# Minibinder edits against a Taphrinomycotina phosphoglycerate mutase

The target is phosphoglycerate mutase from Taphrinomycotina.

Target sequence: MGKRDPRLYVLRHGQTAWSEIGKHTSFTDLSLTEKGAELVKKSAAAMVGENKLIDPSRIGKVFVSPRARAQETLALLGLPESVPVETTELLKEYDYGEYEGLLTKEIQEKSGKADWEIWLDGCPGGEMPEQVEARIDVLIQKARKELHEKVYDGTATEEEQQRCDVLFVAHGHILRGTAARWLNLPLNRGRDFQLDAGGVGVLSYEHHTINEPAVNRWNLIAF

Starting minibinder: MLFEGYFKIKDEDDGEKRILKLIIDIDGDDITVKIIDFSDGDDTELEGTAKPEIEDIDDDNNSVRFKKMEITFTDPNGKKKTGKIKRANLKKKN

This is the structural model for those sequences.
Amino acid sequence: MGKRDPRLYVLRHGQTAWSEIGKHTSFTDLSLTEKGAELVKKSAAAMVGENKLIDPSRIGKVFVSPRARAQETLALLGLPESVPVETTELLKEYDYGEYEGLLTKEIQEKSGKADWEIWLDGCPGGEMPEQVEARIDVLIQKARKELHEKVYDGTATEEEQQRCDVLFVAHGHILRGTAARWLNLPLNRGRDFQLDAGGVGVLSYEHHTINEPAVNRWNLIAF
Amino acid sequence: MLFEGYFKIKDEDDGEKRILKLIIDIDGDDITVKIIDFSDGDDTELEGTAKPEIEDIDDDNNSVRFKKMEITFTDPNGKKKTGKIKRANLKKKN
Repeated sequence: MGKRDPRLYVLRHGQTAWSEIGKHTSFTDLSLTEKGAELVKKSAAAMVGENKLIDPSRIGKVFVSPRARAQETLALLGLPESVPVETTELLKEYDYGEYEGLLTKEIQEKSGKADWEIWLDGCPGGEMPEQVEARIDVLIQKARKELHEKVYDGTATEEEQQRCDVLFVAHGHILRGTAARWLNLPLNRGRDFQLDAGGVGVLSYEHHTINEPAVNRWNLIAF
Repeated sequence: MLFEGYFKIKDEDDGEKRILKLIIDIDGDDITVKIIDFSDGDDTELEGTAKPEIEDIDDDNNSVRFKKMEITFTDPNGKKKTGKIKRANLKKKN
């Protein structure tokens, strides 16, 4: 019997100049603002550490977006070098294509659709929602297969049981979509999962079974 | 030119869902595809073909838009599978 359920932590990168004013940022490789970095540092001091919400001794794998803002956010957590880290394109932000750098009002004007929304309409020159859902599902399957399933099927070693938690460090739309897909909801239900810059979510399971995914905590920021 | 993206396919015969990565090489009129299956967390390259209906190739964003695309592939058990993708934008592979 495992001592605890494995978890998937998600962490949205800290504030950038564009996120501060609401510009859609995907492939534009902005760094954190000074204010964004300070918020992440303070939040990490409260939530990351031995016997804290995110305990590095329980993490078996970190997946992080290749974007500078996500890499910088991960670095500010101060995780031990012994924690394995994989940079993956699967955690890139939703590709906004022609809408890169635009405010929502500008997208509505440019698209000619006043009720345009990313979750249903997609982005010309970027991604359609079906494509985003597919790549989110790939990474969820990978995390479950590599780290979570063996805890429940009894094949995990003692070390694997200790280090079965996973951390995703990435972006707003992709991590909100991750919450929806974790629960087997359509991607567009990602709209129901607010996640602020520097915010943390905790995904896990009910009843000690891989078949009952659940949200443990959502959109935590500590000062 | 190489383009790539991830897609969910529902098999037309048995309804089995798969997640595939398609890597599409467009060289003039010649279109070839590399198909990677992500079943059970392992990457498995499958033999297959794609028949995209290309709507536009956007050089400014290094992408291609498909009106639709039919794919045909052989699964790891040797069975022929068919799937359809209704809309897609694919980015140039870096």

Every structure and every effect on binding described here comes from computation, not from experiment.

## The helical face and the adjoining loops

In the Y6M mutant, the binder's predicted hold on the target is weaker. Tyr6, on the binder's first strand, lies against the target's Leu90, Ala134, Arg135 and Val138, whereas methionine reaches only Leu90 and Val138. The binder's Lys8 and Ile19 also lose touch with target Ala134, although its Asn89 gains a backbone hydrogen bond to target Gly126. A broad, rigid ring probably covers this patch better than a slim, flexible chain.

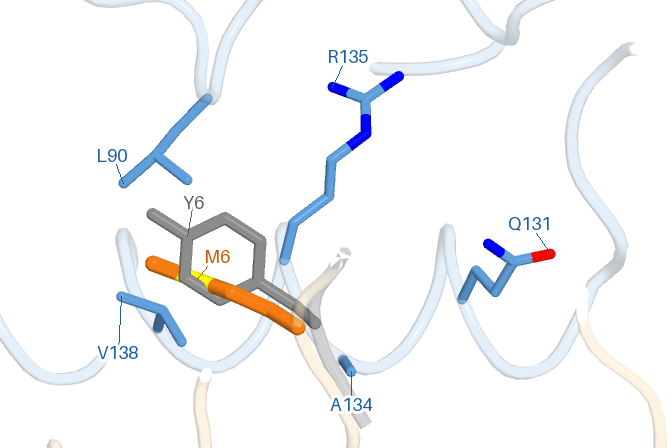
The Y6M edit near target Leu90, Ala134, Arg135 and Val138, with the old side chain in gray, the new one in orange and target residues in blue. Only one of the repeated predictions is pictured each time, with dashes for its possible hydrogen bonds; the text counts only contacts that most of the models share.

With E47K and K91R on the binder, predicted affinity roughly matches the running best, still the starting design. Binder position 47, in a loop, has no lasting contact with either side chain. On the seventh strand, Arg91 keeps the salt bridge to target Asp95 and exchanges lysine's packing there for a hydrogen bond to the Gly125 backbone. Elsewhere, binder Ile19 leaves target Ala134 and binder Arg87 loses its hydrogen bond to the target's Leu120 backbone, so gains and losses may cancel.

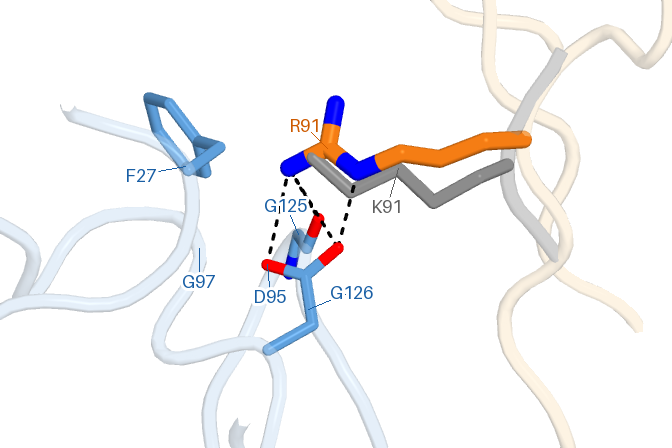
The K91R edit, with target Phe27, Asp95 and Gly125.

The predicted effect of I19K with R87A, judged against the running best, is a large reduction in binding. The mutant cannot be placed reliably on the target, so only the old contacts offer clues. Ile19, on the binder's second strand, rests on target Ala134, Asp137 and Val138, a partly nonpolar spot that may not suit a charge. The binder's loop residue Arg87 meets target Leu120 and Met128 and pairs with Glu130, all beyond alanine's likely reach. Either edit could be responsible.

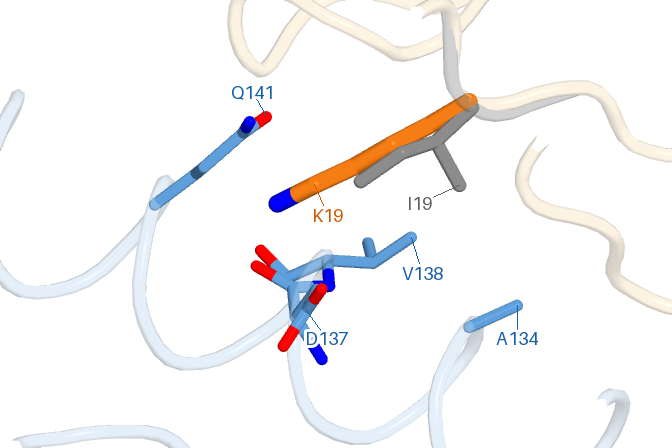
The I19K edit laid onto the earlier design's pose, beside target Ala134, Asp137 and Val138.

The edits F38A and D58S give a tighter predicted hold, and this mutant becomes the running best. Alanine still touches target Val138 from the binder loop, as Phe38 did, so the ring seems dispensable. Serine on the fourth strand removes a negative charge close to target Glu98, plausibly easing repulsion. The binder's Asp40 also gains a salt bridge to target Lys145, though its Asp42 comes near the like-charged Glu146 and its Phe7, Ile19 and Arg87 shed some contact. The two edits cannot be credited separately.

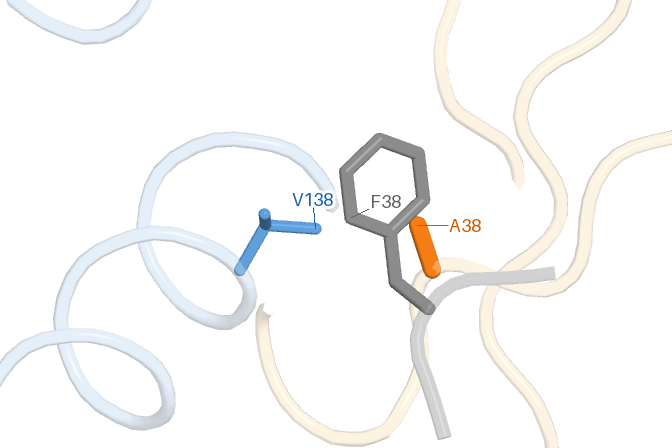
The F38A edit next to target Val138.

Once Y6L and R87K are made, the modelled interaction is severely undermined. Binder Leu6 keeps target Arg135 and Val138 but gives up Leu90 and Ala134. Binder Arg87 only grazes target Met128 and Glu130 in the running best, and lysine grazes just Met128. The reduced coverage at position 6 is the likelier cause, in line with Y6M, but it is not isolated here.

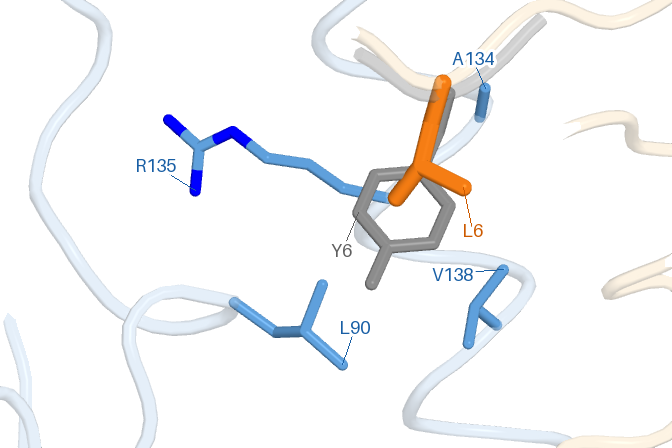
The Y6L edit among target Leu90, Ala134, Arg135 and Val138.

In the mutant with Y6D and N89D, the predicted hold is far weaker. No trustworthy bound arrangement emerges. Aspartate replaces the binder's Tyr6 ring with a short, charged group that would be costly to bury against target Leu90 and Val138. Binder Asn89, on the seventh strand, has a backbone hydrogen bond to target Gln131, and an acid there might be unwelcome near the target's loop carbonyls. Both explanations are inferences.

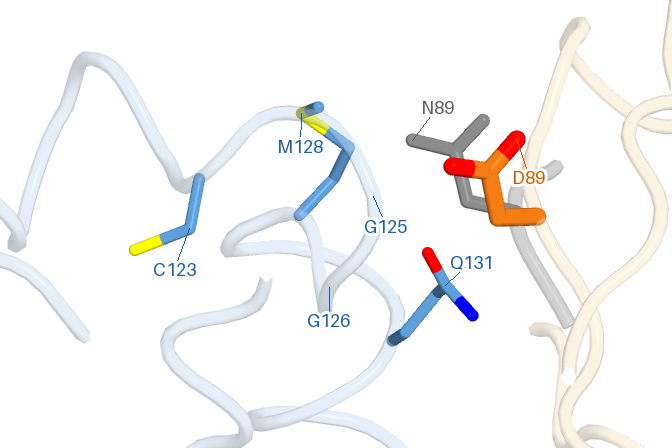
The N89D edit laid onto the earlier design's pose, near target Cys123, Gly125, Gly126, Met128 and Gln131.

## The rim of the interface and the Gln131 region

With D59I on the binder, computed affinity is about level with the running best. Neither aspartate nor isoleucine at this loop position holds a steady contact. Binder Phe7, Ile19 and Arg87 regain their contacts with target Gln131, Ala134 and Leu120, respectively, without evident benefit. The edit is not kept.

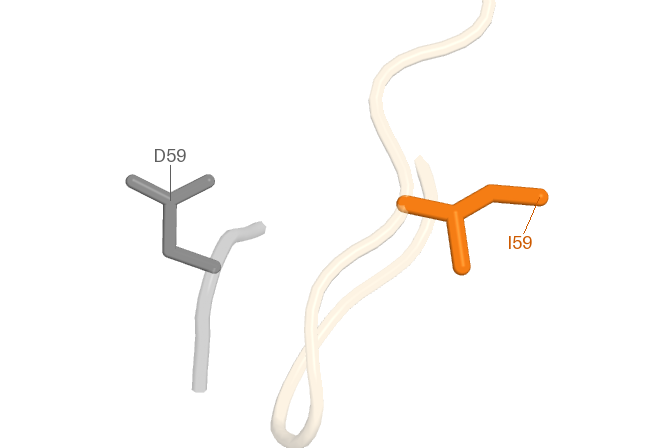
The D59I edit, with the old binder laid onto the new pose and no target residue close enough to draw.

The effect of G5S with K91R on predicted binding is an improvement, and both edits enter the running best. Gly5, on the binder's first strand, has no stable contact, while serine adds a hydrogen bond to target Gln131. Binder Arg91 retains the salt bridge to target Asp95, and its broad guanidinium end can reach further: it now lies against Phe27 and hydrogen-bonds to the Gly125 backbone. The binder's Phe7, Ser63 and Asn89 also pick up contacts with target Gln131, Gly125 and Cys123, respectively. K91R was neutral alongside E47K, which hints that Ser5 matters, but that mutant had a different background.

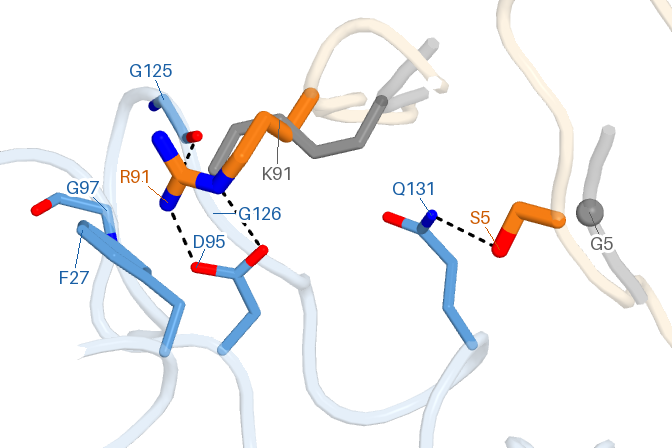
The K91R and G5S edits, with target Phe27, Asp95, Gly125 and Gln131.

The edits N62D and T82K leave the predicted hold neither tighter nor looser. These binder positions, in a loop and on the sixth strand, have no persistent contact before or after, so the new charges probably face solvent. Binder Ser63 stops resting on target Gly125, at no apparent cost. Neither edit is carried forward.

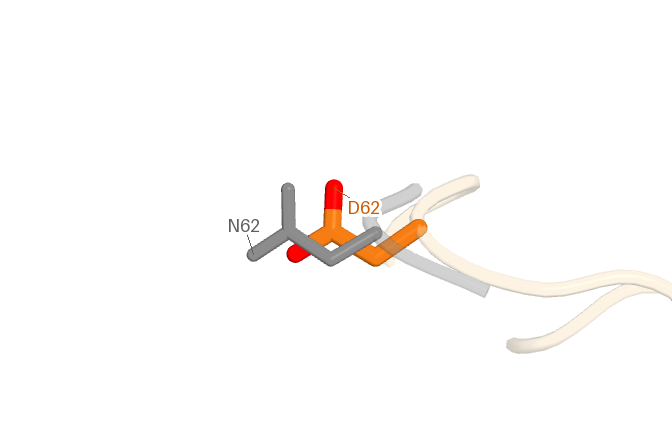
The N62D edit, with no target residue near enough to be drawn.

## The patch around target Val138

Once Y6S and A38L are made, the predicted interaction is greatly weakened. Binder Ser6 merely brushes target Gln131 and Ala134, vacating the patch that tyrosine covers. Binder Leu38 sits more firmly on target Val138 than alanine does, and the backbone at binder positions 38 and 39 hydrogen-bonds to target Gln141. However, the salt bridges from binder Lys8 to target Glu133 and from binder Asp42 to target Lys145 disappear. The added loop contacts seemingly cannot make up for these losses and the missing ring.

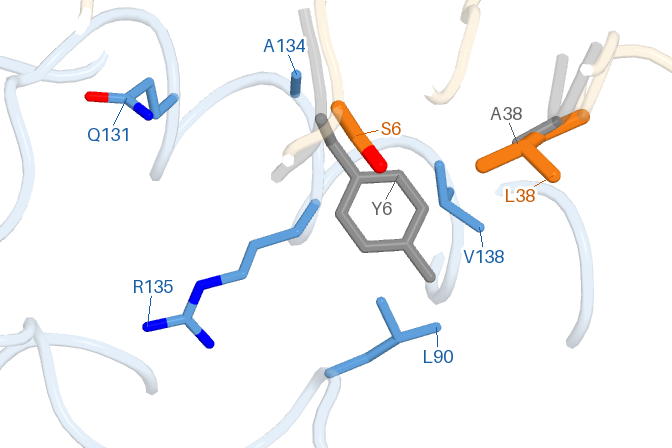
The Y6S and A38L edits, with target Leu90, Gln131, Ala134, Arg135 and Val138.

In the mutant with Y6H and A38V, the binder's modelled hold is weaker. Histidine keeps target Ala134 and Arg135 but misses Leu90 and Val138, suggesting that a smaller, more polar ring cannot span the patch. Binder Val38, like alanine, only skims target Val138, and it also brushes Gln141. Binder Asp40 and Arg87 gain hydrogen bonds to the target, while binder Arg91 leaves target Phe27.

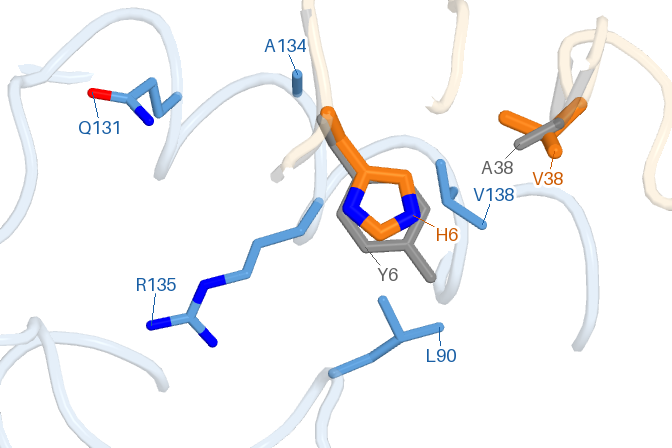
The Y6H and A38V edits, with target Leu90, Ala134, Arg135 and Val138.

## The binder strands near the target's Gly125 loop

With L90A on the binder, predicted affinity falls below the running best. The binder's own Leu90, on the seventh strand, only lightly meets target Gly126 and Gln131, and alanine has no steady contact. Binder Asn89 loses target Met128, though it and Ser63 gain hydrogen bonds to the target's loop backbone. These shifts explain little; leucine may instead help support the strand.

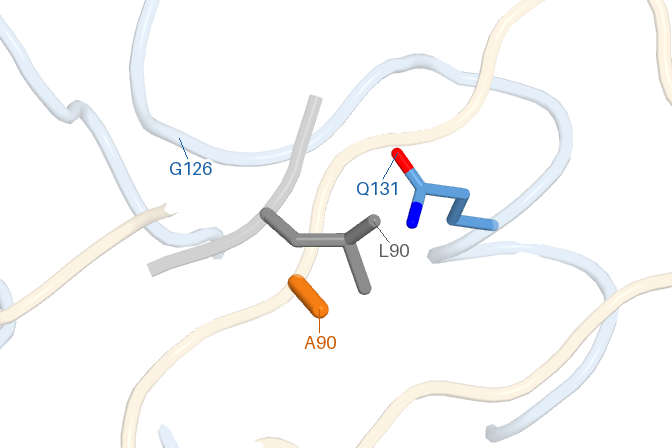
The binder's L90A edit near target Gly126 and Gln131.

Judged against the running best, the predicted effect of R65S is an improvement, and the edit is kept. Position 65, on the binder's fifth strand, makes no sustained contact as arginine or serine, and nothing changes elsewhere in the interface. The contacts do not explain this gain.

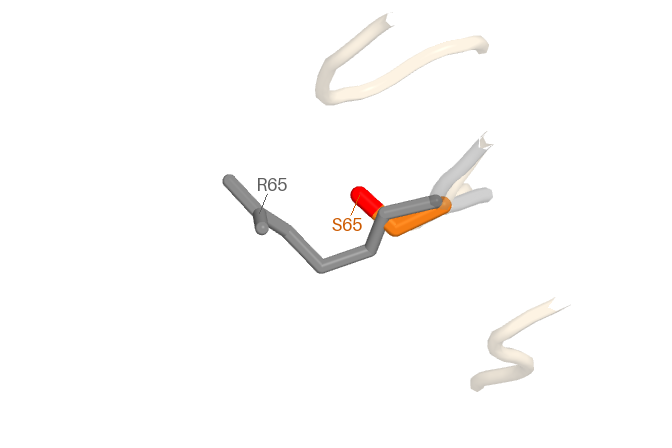
The R65S edit, with no target residue close enough to show.

The edits D59E and N89S tighten the predicted hold, giving a new running best. Binder position 59 still has no steady contact. Binder Asn89 hydrogen-bonds to the target's Cys123 backbone and rests on Met128, whereas the shorter serine nestles against Gly125 and bonds to its backbone. Both keep their own backbone bond to target Gln131. Binder Ser63 switches from packing to hydrogen bonding at Gly125, binder Asp40 pairs with target Lys145, and binder Arg87 lets go of target Met128 and Glu130. A small hydroxyl plausibly fits this glycine loop well, though a contribution from D59E cannot be excluded.

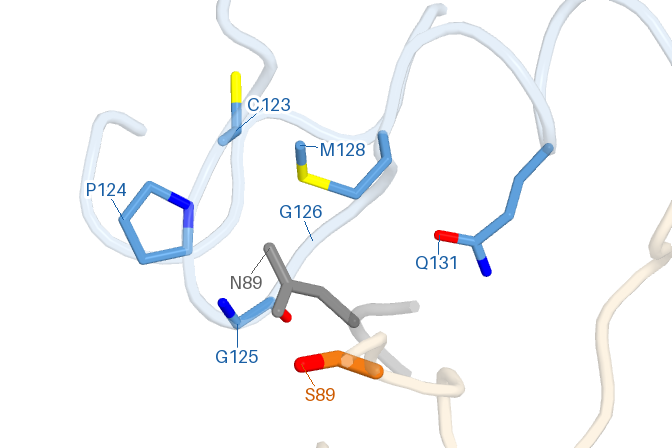
The N89S edit beside target Cys123, Gly125, Met128 and Gln131.

Once S5A and F7A are made, the computed interaction is sharply undermined. Both edits are on the binder's first strand and affect target Gln131: Ala5 lacks serine's hydrogen bond, and Ala7 loses phenylalanine's packing, only grazing Ala134. Binder Lys8, Ile19 and Ala38 also lose packing on the target's helical face, although Arg87 recovers target Met128 and Glu130. The edited pair may help seat the strand, but their shares are unknown.

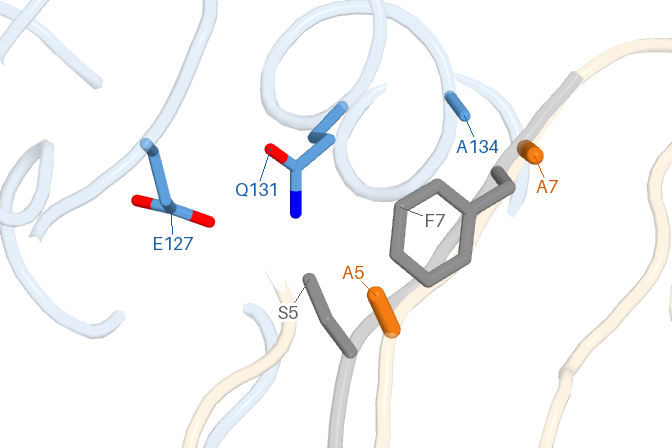
The S5A and F7A edits, with target Glu127, Gln131 and Ala134.

In the mutant with F7Y and R91M, the predicted hold is much weaker. Binder Tyr7 lies on target Gln131 as phenylalanine does. Binder Met91 touches only target Gly126, forfeiting the Asp95 salt bridge, the Gly125 hydrogen bond and the Phe27 contact, and binder Ser89 stops packing against Gly125. Losing arginine's charge and hydrogen-bond donors is the more plausible cause, though the edits are not separated.

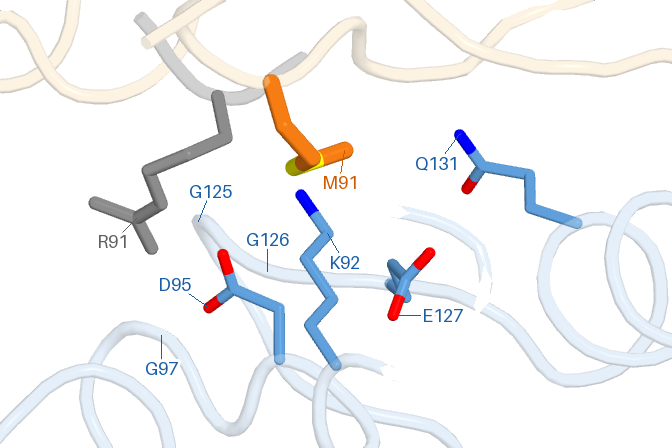
The R91M edit, with target Asp95, Gly125 and Gly126.

## The resulting design and the target's preferences

The best design overall carries G5S, F38A, D58S, D59E, R65S, N89S and K91R. It is predicted to bind far better than the start, with a confidently modelled interface.

Final sequence: MLFESYFKIKDEDDGEKRILKLIIDIDGDDITVKIIDASDGDDTELEGTAKPEIEDISEDNNSVSFKKMEITFTDPNGKKKTGKIKRASLRKKN

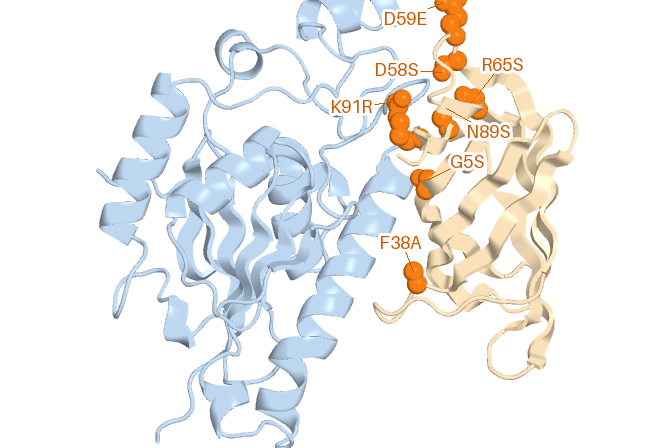
The whole final complex, with the target in pale blue, the binder in pale orange and the side chains that differ from the start as orange spheres.

On the target's helical face, the predictions favor a large aromatic side chain at binder position 6, where tyrosine spans target Leu90, Ala134, Arg135 and Val138. Every mutant replacing it fares worse, though only Y6M does so alone. Around it, they favor binder Ser5 and Phe7 at target Gln131, a nonpolar residue at position 19, and nothing bigger than alanine needed at 38. Complementary charges border the patch, with binder Lys8 at target Glu133 and Asp137, and binder Asp40 and Asp42 at Lys145.

At the target's loops, the predictions favor a positive hydrogen-bond donor at binder position 91, with arginine joining target Asp95, Phe27 and Gly125. Small hydroxyls at binder positions 63 and 89 suit the Gly125 backbone, and the binder does better with leucine at 90 and serine at 65, for less clear reasons. The designs to avoid appear to be those that shrink or charge the nonpolar patch, strip the contacts with target Gln131, remove the charge facing Asp95, or place an acid beside Glu98.